Designing a minibinder against ribosomal protein eL14

The starting design was a helical minibinder of 93 residues, set against the large ribosomal subunit protein eL14, or possibly one domain of it. All the complexes described here were modeled, and their binding outcomes are predictions rather than measurements.

Target: MTAIEVGRICVKATGREAGKRCVIVDLADKSFVLVTGPKSVTGVRRRRANINHVEPLQDKVEIKRGATDEEVAEALKKLEKQKK

Starting design: SRRAFTRRFLRRLRRALRAFRRAVRRDGPGPAARAIARDFRRMAIRLLDRLHAEGQHEALIELTDMEDELTDAEADVMDPVLMRIFDRMLRRQ

Structure prediction before any mutation:
């Protein structure tokens, strides 16, 4: 089961970044999420995205709401090291 | 009507964004493009403030669609502008 929540890893469904992974950083609104790859890691820019245009995956990272791109990059590194 | 006003608003936003994109294509993401993006921000906020909540939401969805089509050069200039627009409009809700 996968939920739209802070720390959820998703795939962008539309646009020039389609098919690339991103992390949900904020859920302040019902219709929009704040996402980041970050760009340096996945190619996805830190942007407000339509919630219907991101597809959640099973993986998630542990971050606080509003996490910086640097914090998200660090969390993604930790997740990769923990995968066995 | 509210719907007709919203549609005219969206056409104006699309036209302004196209002008921005042409400027980046012609001259790159330099001072001229940054000035156009600043003007876009001011215009978008003024126009969004005149829309009812439903129209504002539709316009914000349209802005995400527009942002999705930007090249890296365009996004370097426009993404901070669009984020500020979103932050202003969502904070008011």
């Amino acid at each position: 089961m996968t939920a739209i929540e802070v720390g959820r890893i998703c795939v962008k469904a539309t646009g020039r970044e389609a098919g690339k992974r991103c992390v949900i950083v904020d859920l302040a609104d019902k219709s929009f999420v704040l996402v980041t790859g970050p760009k340096s890691v996945t190619g996805v820019r830190r942007r407000r995205a339509n919630i219907n245009h991101v597809e959640p995956l099973q993986d998630k990272v542990e971050i606080k709401r509003g996490a910086t791109d640097e914090e998200v990059a660090e969390a993604l590194k930790k997740l990769e090291k923990q995968k066995k | 009507s509210r719907r007709a006003f919203t549609r005219r608003f969206l056409r104006r936003l699309r036209r302004a964004l196209r002008a921005f994109r042409r400027a980046v294509r012609r001259d790159g993401p330099g001072p001229a493009a940054r000035a156009i993006a600043r003007d876009f921000r001011r215009m978008a906020i003024r126009l969004l403030d005149r829309l009812h909540a439903e129209g504002q939401h539709e316009a914000l969805i349209e802005l995400t669609d527009m942002e999705d089509e930007l090249t890296d050069a365009e996004a370097d200039v426009m993404d901070p502008v669009l984020m500020r627009i979103f932050d202003r409009m969502l904070r008011r809700q």

The binder lay against the target mainly through helices 3 and 4. Its Leu60, Ile61, Thr64 and Phe86 gathered around target Phe32, on a strand, while Glu67, Asp72, Asp76, Asp79 and Asp87 formed salt bridges along the target's run of Arg45, Arg47 and Arg48. Binder Asp68 and Glu69 met the target loop from Thr14 to Arg16. Each trial changed the best binder so far, called the parent.

1. R21A + D79I: predicted binding deteriorated versus the parent. On helix 4, Asp79 had formed salt bridges with target Arg45 and Arg47, and isoleucine could only lean against them. Removing binder Arg21 from helix 1 ended a like-charge approach to target Arg16, but any relief was apparently outweighed.

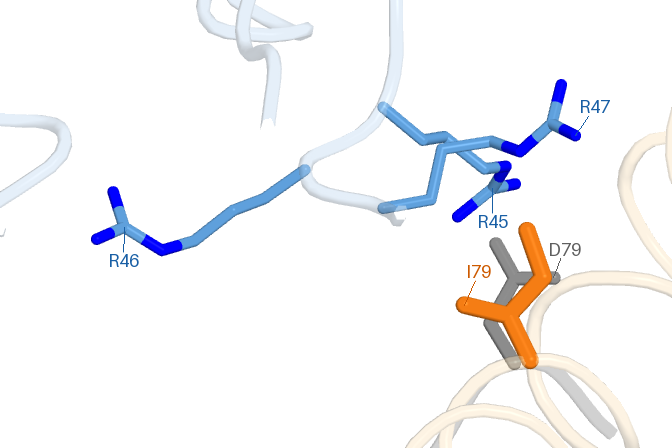
D79I beside target Arg45, Arg46 and Arg47, with the old side chain gray, the new one orange and target residues blue. Here and below, any dashes link polar atoms that lie close in one sampled model; some don't hold up in repeat predictions, and the text doesn't count them.

2. E67Y + M83W + F86D was predicted to weaken binding greatly. Tyr67 on helix 3 gave up the salt bridge to target Arg47, and Trp83 on helix 4 added contact with target Arg46. Asp86 paired with target Arg47 and Arg48 but abandoned target Phe32, so new charge pairs may have been poor compensation for aromatic packing.

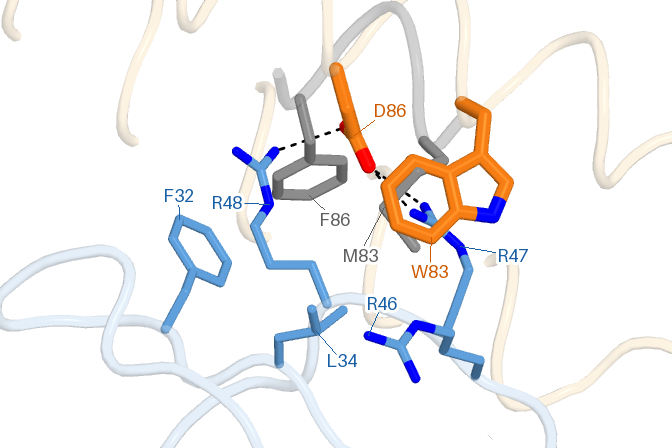
M83W and F86D with target Phe32, Leu34 and Arg46 to Arg48.

3. The H57L + D79Y variant was expected to bind less tightly than the parent. Leu57 on helix 3 still touched target Phe32 but lost the histidine's hydrogen bond to target Ser31. Tyr79, like isoleucine before it, lay against target Arg45 and Arg47 without balancing their charge. Either loss could have mattered.

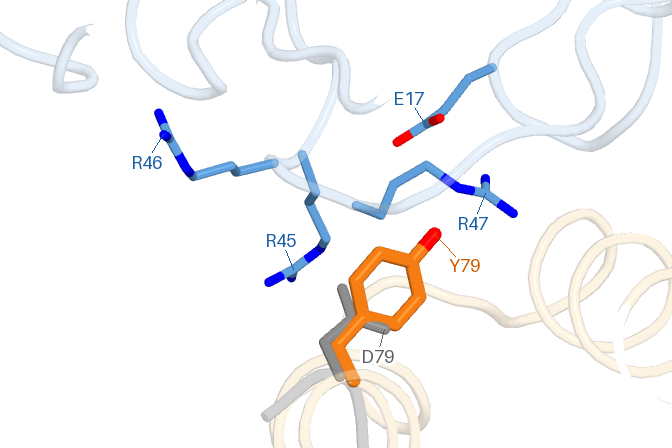
D79Y with target Glu17 and Arg45 to Arg47.

4. F86D + L90K came with a large predicted loss of affinity. Both changes put charges on hydrophobic positions of helix 4. Asp86 paired with target Arg48 and Lys90 with target Asp26, but Phe86's contact with target Phe32 and Leu90's with target Asp29 and Arg48 disappeared. Binder Met83 also came away from the target, suggesting that this end of the helix depended on nonpolar packing.

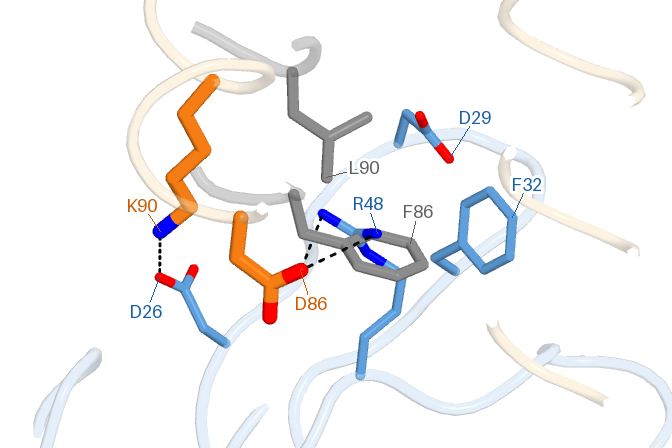
L90K and F86D with target Asp26, Asp29, Phe32 and Arg48.

5. For L70R + D72Y + F86N, the computed verdict was a large loss. The variant could not be placed reliably, leaving no new contacts to interpret. It removed Asp72's salt bridges to target Lys39 and Arg45, stripped the ring from position 86, and put a positive charge in a binder loop near target Arg16 and Arg47, all plausible liabilities.

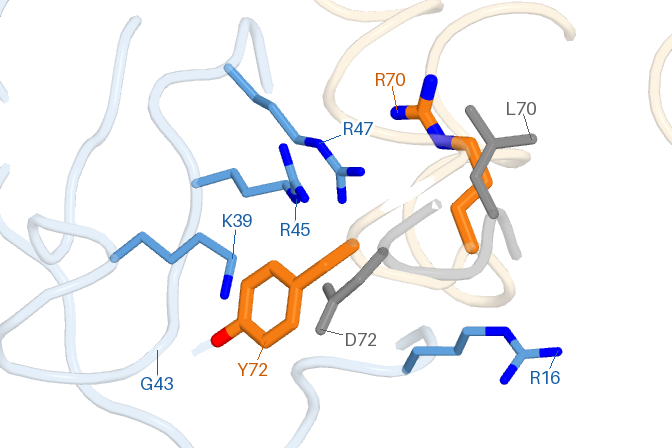
D72Y and L70R laid onto the parent's pose, near target Arg16, Lys39, Arg45 and Arg47.

6. T64N + D68E + M78L: predicted binding improved, and this became the parent. On helix 3, Asn64 kept threonine's contact with target Phe32 while its amide hydrogen-bonded to the target backbone at Arg48 and Asn50. The longer Glu68 lost the salt bridge to target Lys12 but kept the bond to target Thr14 and reached target His53. Leu78 made no lasting contact. The added hydrogen bonds probably helped, though no change was tested alone.

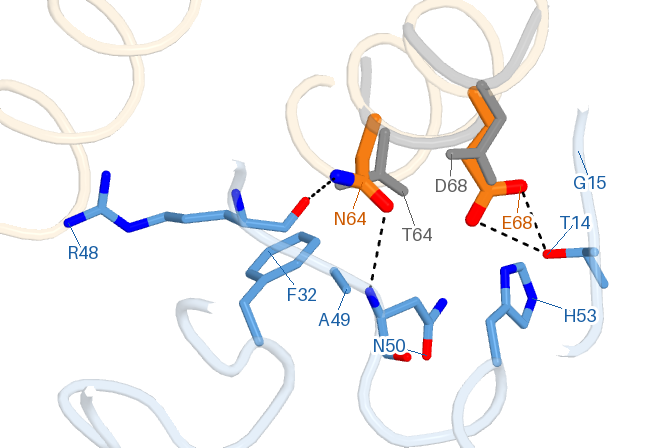
D68E and T64N with target Thr14, Phe32, Arg48, Asn50 and His53.

7. H57Y + L70Q was predicted to weaken binding severely. Where histidine had bonded only to target Ser31, Tyr57 lay along target Asp29 to Ser31 and made further hydrogen bonds. Gln70, like the leucine, hardly reached the target. These richer contacts did not explain the loss.

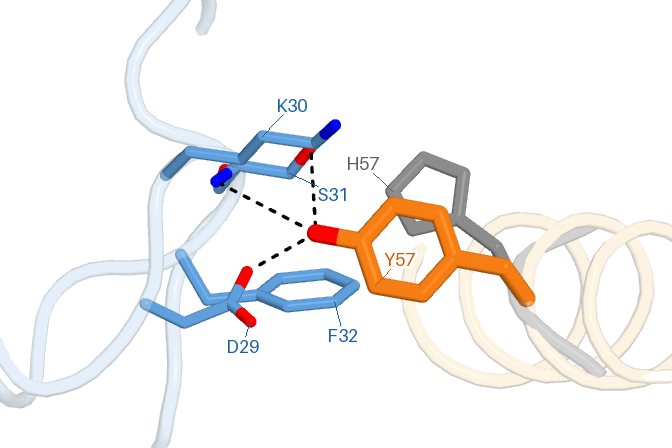
H57Y with target Asp29, Lys30, Ser31 and Phe32.

8. The I61S + E69N variant was expected to bind about as tightly as the parent. On helix 3, Ser61 largely withdrew from target Phe32, and Asn69 lost the backbone hydrogen bond to target Arg16. Neither contact seemed essential.

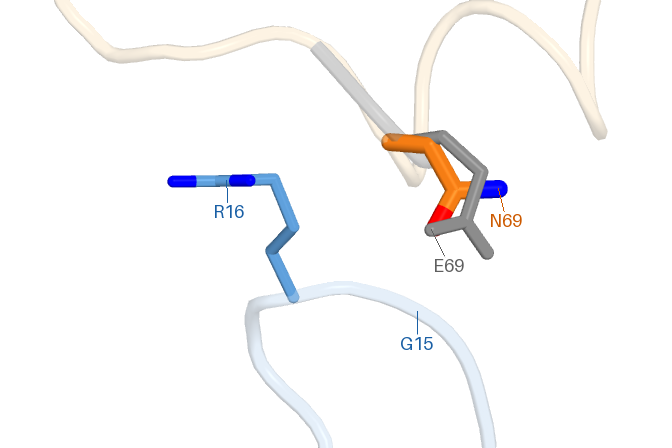
E69N with target Gly15 and Arg16.

9. A35R + E69Y looked neutral for predicted affinity. Position 35, on helix 2, stayed clear of the target. Tyr69 exchanged the backbone bond to target Arg16 for packing and a hydrogen bond at target Gly15, apparently an even trade.

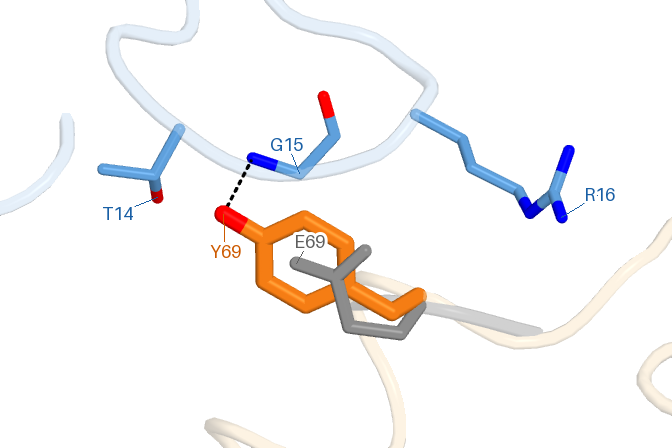
E69Y with target Thr14, Gly15 and Arg16.

10. For A75E + D76I + M83I, all on helix 4, the computed verdict was a large loss. Glu75 gained salt bridges to target Arg45 and Arg47, Ile76 lost its predecessor's bridge to target Arg45, and position 83 made only glancing contact before and after. On the neighboring helix, Asn64 lost its bonds to the target backbone and Leu60 left target Phe32, so the cost may have come from a disturbed fit.

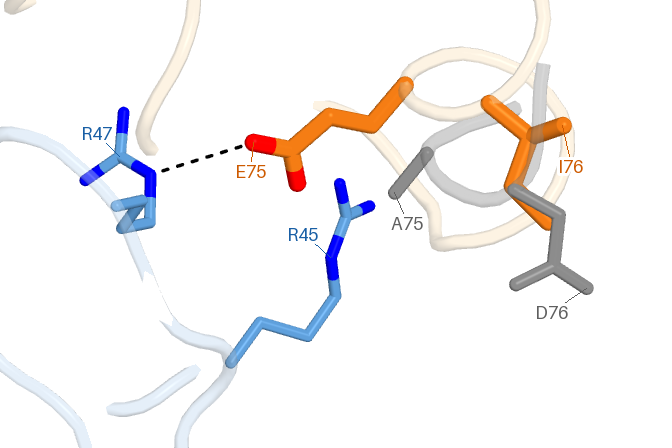
A75E and D76I with target Arg45 and Arg47.

11. R21K + E69I + D72E: predicted binding deteriorated. Lys21 stayed away from the target, and Ile69 lost the backbone bond to target Arg16. Glu72 kept the aspartate's salt bridges and added one to target Arg16, but also approached the like charge of target Glu17, while binder Glu67 lost its backbone bond to target Arg47. The longer acid may have overreached.

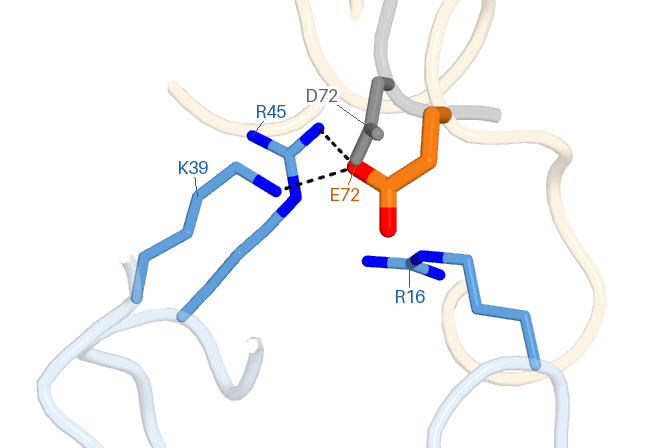
D72E with target Arg16, Lys39 and Arg45.

12. E67D + F86M had essentially no effect on predicted binding. Asp67 retained the salt bridge to target Arg47, though not the packing or backbone bond. Met86 covered target Phe32 and Arg48 as phenylalanine had. Set beside the aspartate and asparagine variants, this suggested that position 86 needed hydrophobic bulk more than a ring.

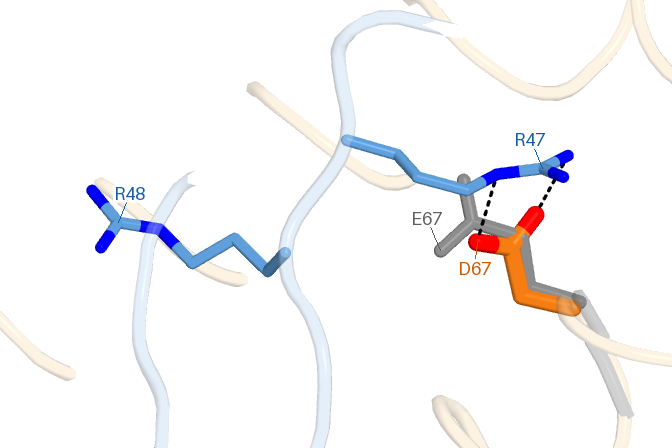
E67D with target Arg47 and Arg48.

13. The R21M + E68Q + E69G variant was expected to bind about as well as the parent. Gln68 traded hydrogen bonds with target Thr14 and His53 for ones with target Lys12 and the Arg48 backbone, so a neutral polar group seemed sufficient there. Met21 ended the like-charge approach to target Arg16, and Gly69 lost its backbone bond to that residue, with no net effect.

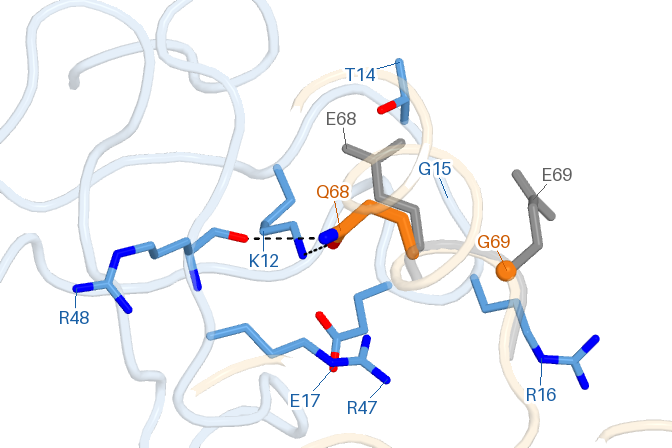
E68Q and E69G with target Lys12, Thr14 to Glu17, Arg47 and Arg48.

14. E67W + L90F brought a predicted gain in affinity and became the parent. Trp67 surrendered the salt bridge to target Arg47 but kept the backbone bond and spread across both target Arg47 and Arg48. A broad indole suits arginine, offering surface to its aliphatic stem and flat, charged tip. Phe90 touched target Asp29, Phe32 and Arg48, just as leucine had.

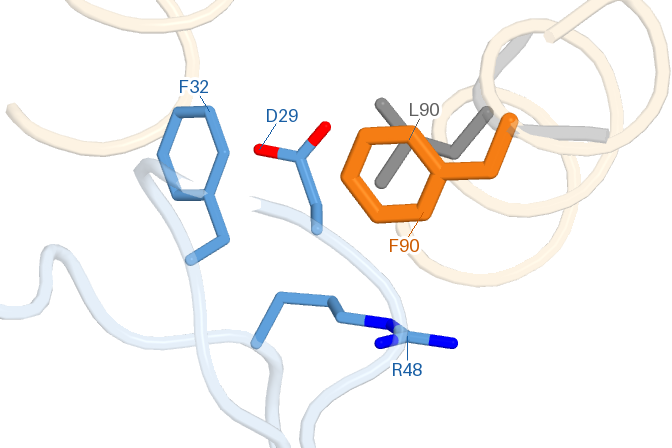
L90F with target Asp29, Phe32 and Arg48.

15. For D49A + E69Y + F90L, the computed verdict was neutral. Ala49, on binder helix 2, lay off the interface, and Tyr69 again settled against target Gly15. Leu90 lost contact with target Arg48 but held target Asp29 and Phe32. That leucine could return without evident cost pointed to Trp67 as the likelier source of the previous gain.

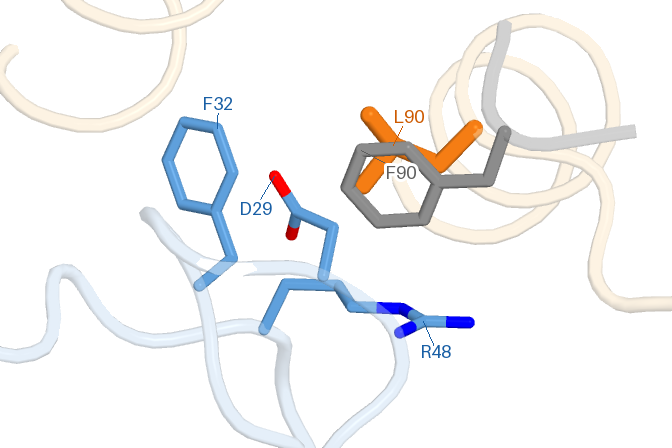
F90L with target Asp29, Phe32 and Arg48.

16. L47Y + W67E + E69Y: predicted binding deteriorated sharply. Glu67 formed salt bridges with target Arg16 and Arg47 but no longer covered target Arg48, and binder Asp79 and Met83 lost packing. Tyr69, resting on target Gly15, had been tolerated before, which cast suspicion on losing the tryptophan. Binder Tyr47 on helix 2 made no lasting target contact but could have disturbed the fold.

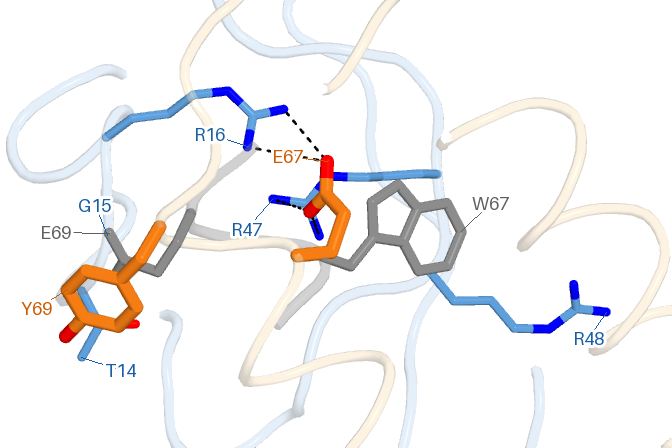
W67E and E69Y with target Thr14 to Arg16, Arg47 and Arg48.

17. N64I + T71K + F90N was predicted to weaken binding greatly, and no dependable pose emerged. Isoleucine could not supply Asn64's side-chain hydrogen bonds, Lys71 put a positive charge in the binder loop near target Arg16, and Asn90 removed hydrophobic cover from target Phe32. Their shares of the loss could not be separated.

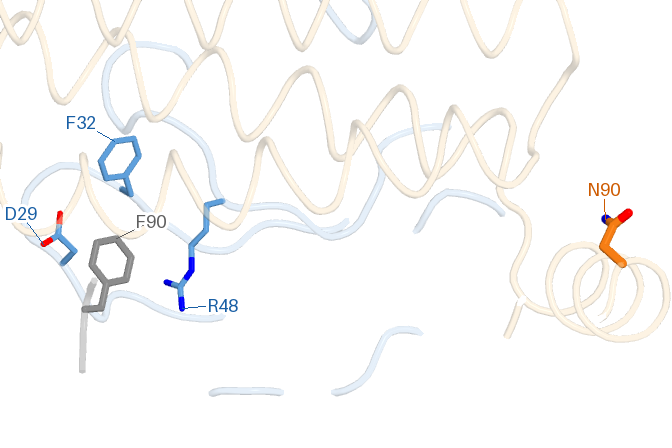
F90N laid onto the parent's pose, near target Asp29, Phe32 and Arg48.

18. The H52D + E69Y variant was expected to bind about as tightly as the parent. Position 52, in a binder loop, had no lasting target contact either way. Tyr69 kept the backbone bond to target Arg16 and added packing and a hydrogen bond at target Gly15, without evident benefit.

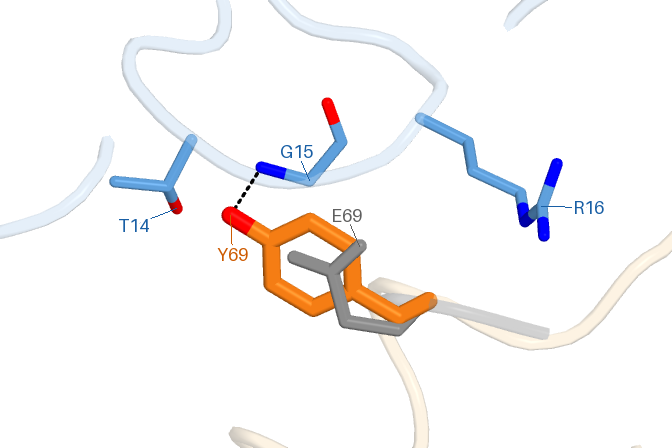
E69Y beside target Thr14, Gly15 and Arg16.

19. W67E + D79A came with a predicted loss of affinity. Glu67 regained a salt bridge to target Arg47 but lost the backbone bond to it and the packing on target Arg48. Ala79 gave up the salt bridges to target Arg45 and Arg47. The result fitted the earlier losses involving either substitution of Trp67 or removal of Asp79.

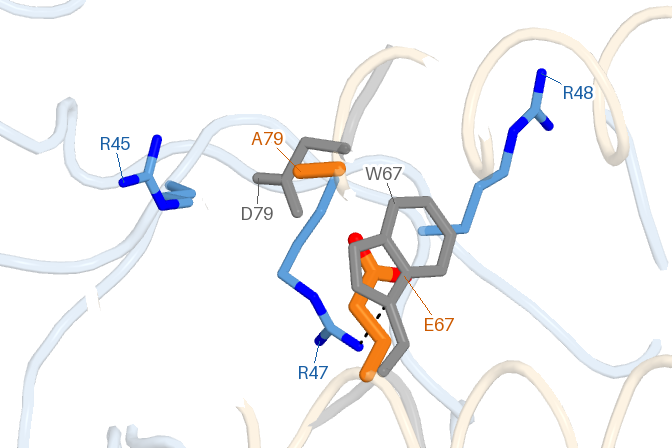
W67E and D79A with target Arg45, Arg47 and Arg48.

The best design overall was that of trial 14, carrying T64N + E67W + D68E + M78L + L90F. It had a confidently modeled interface and was predicted to bind better than the start.

Final design: SRRAFTRRFLRRLRRALRAFRRAVRRDGPGPAARAIARDFRRMAIRLLDRLHAEGQHEALIELNDMWEELTDAEADVLDPVLMRIFDRMFRRQ

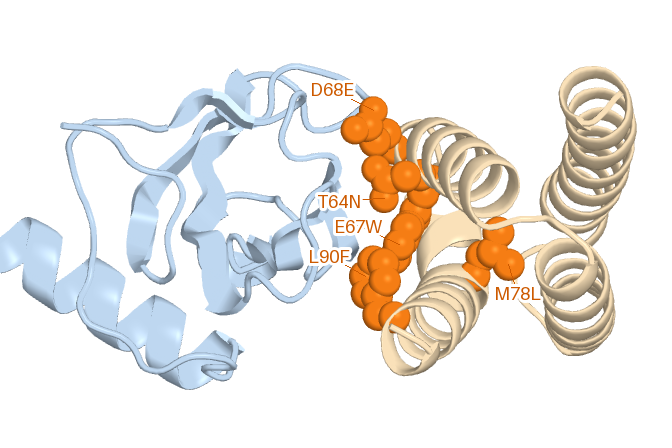
The final complex, with the target pale blue, the binder pale orange and side chains that differ from the start as orange spheres.

What this target wanted had to be inferred from grouped changes, but the predictions favored a mix of hydrophobic cover and well-placed polar groups. Around target Phe32 and Arg48, they favored sizable nonpolar side chains: phenylalanine or methionine at binder position 86, and phenylalanine or leucine at 90. On helix 3, they favored Trp67 across target Arg47 and Arg48, Asn64 bonding to the target backbone, and glutamate or glutamine at 68. On helix 4, they favored keeping aspartate at 72, 76 and 79, facing target Lys39, Arg45 and Arg47. Binder positions 21, 61 and 69 appeared more forgiving.

The predictions argued against polar or charged residues at 86 and 90, against removing the acid at 79 and, less clearly, against replacing binder His57 or adding positive charge at 70 and 71. Extra salt bridges repeatedly failed to rescue variants that had given up packing or backbone hydrogen bonds.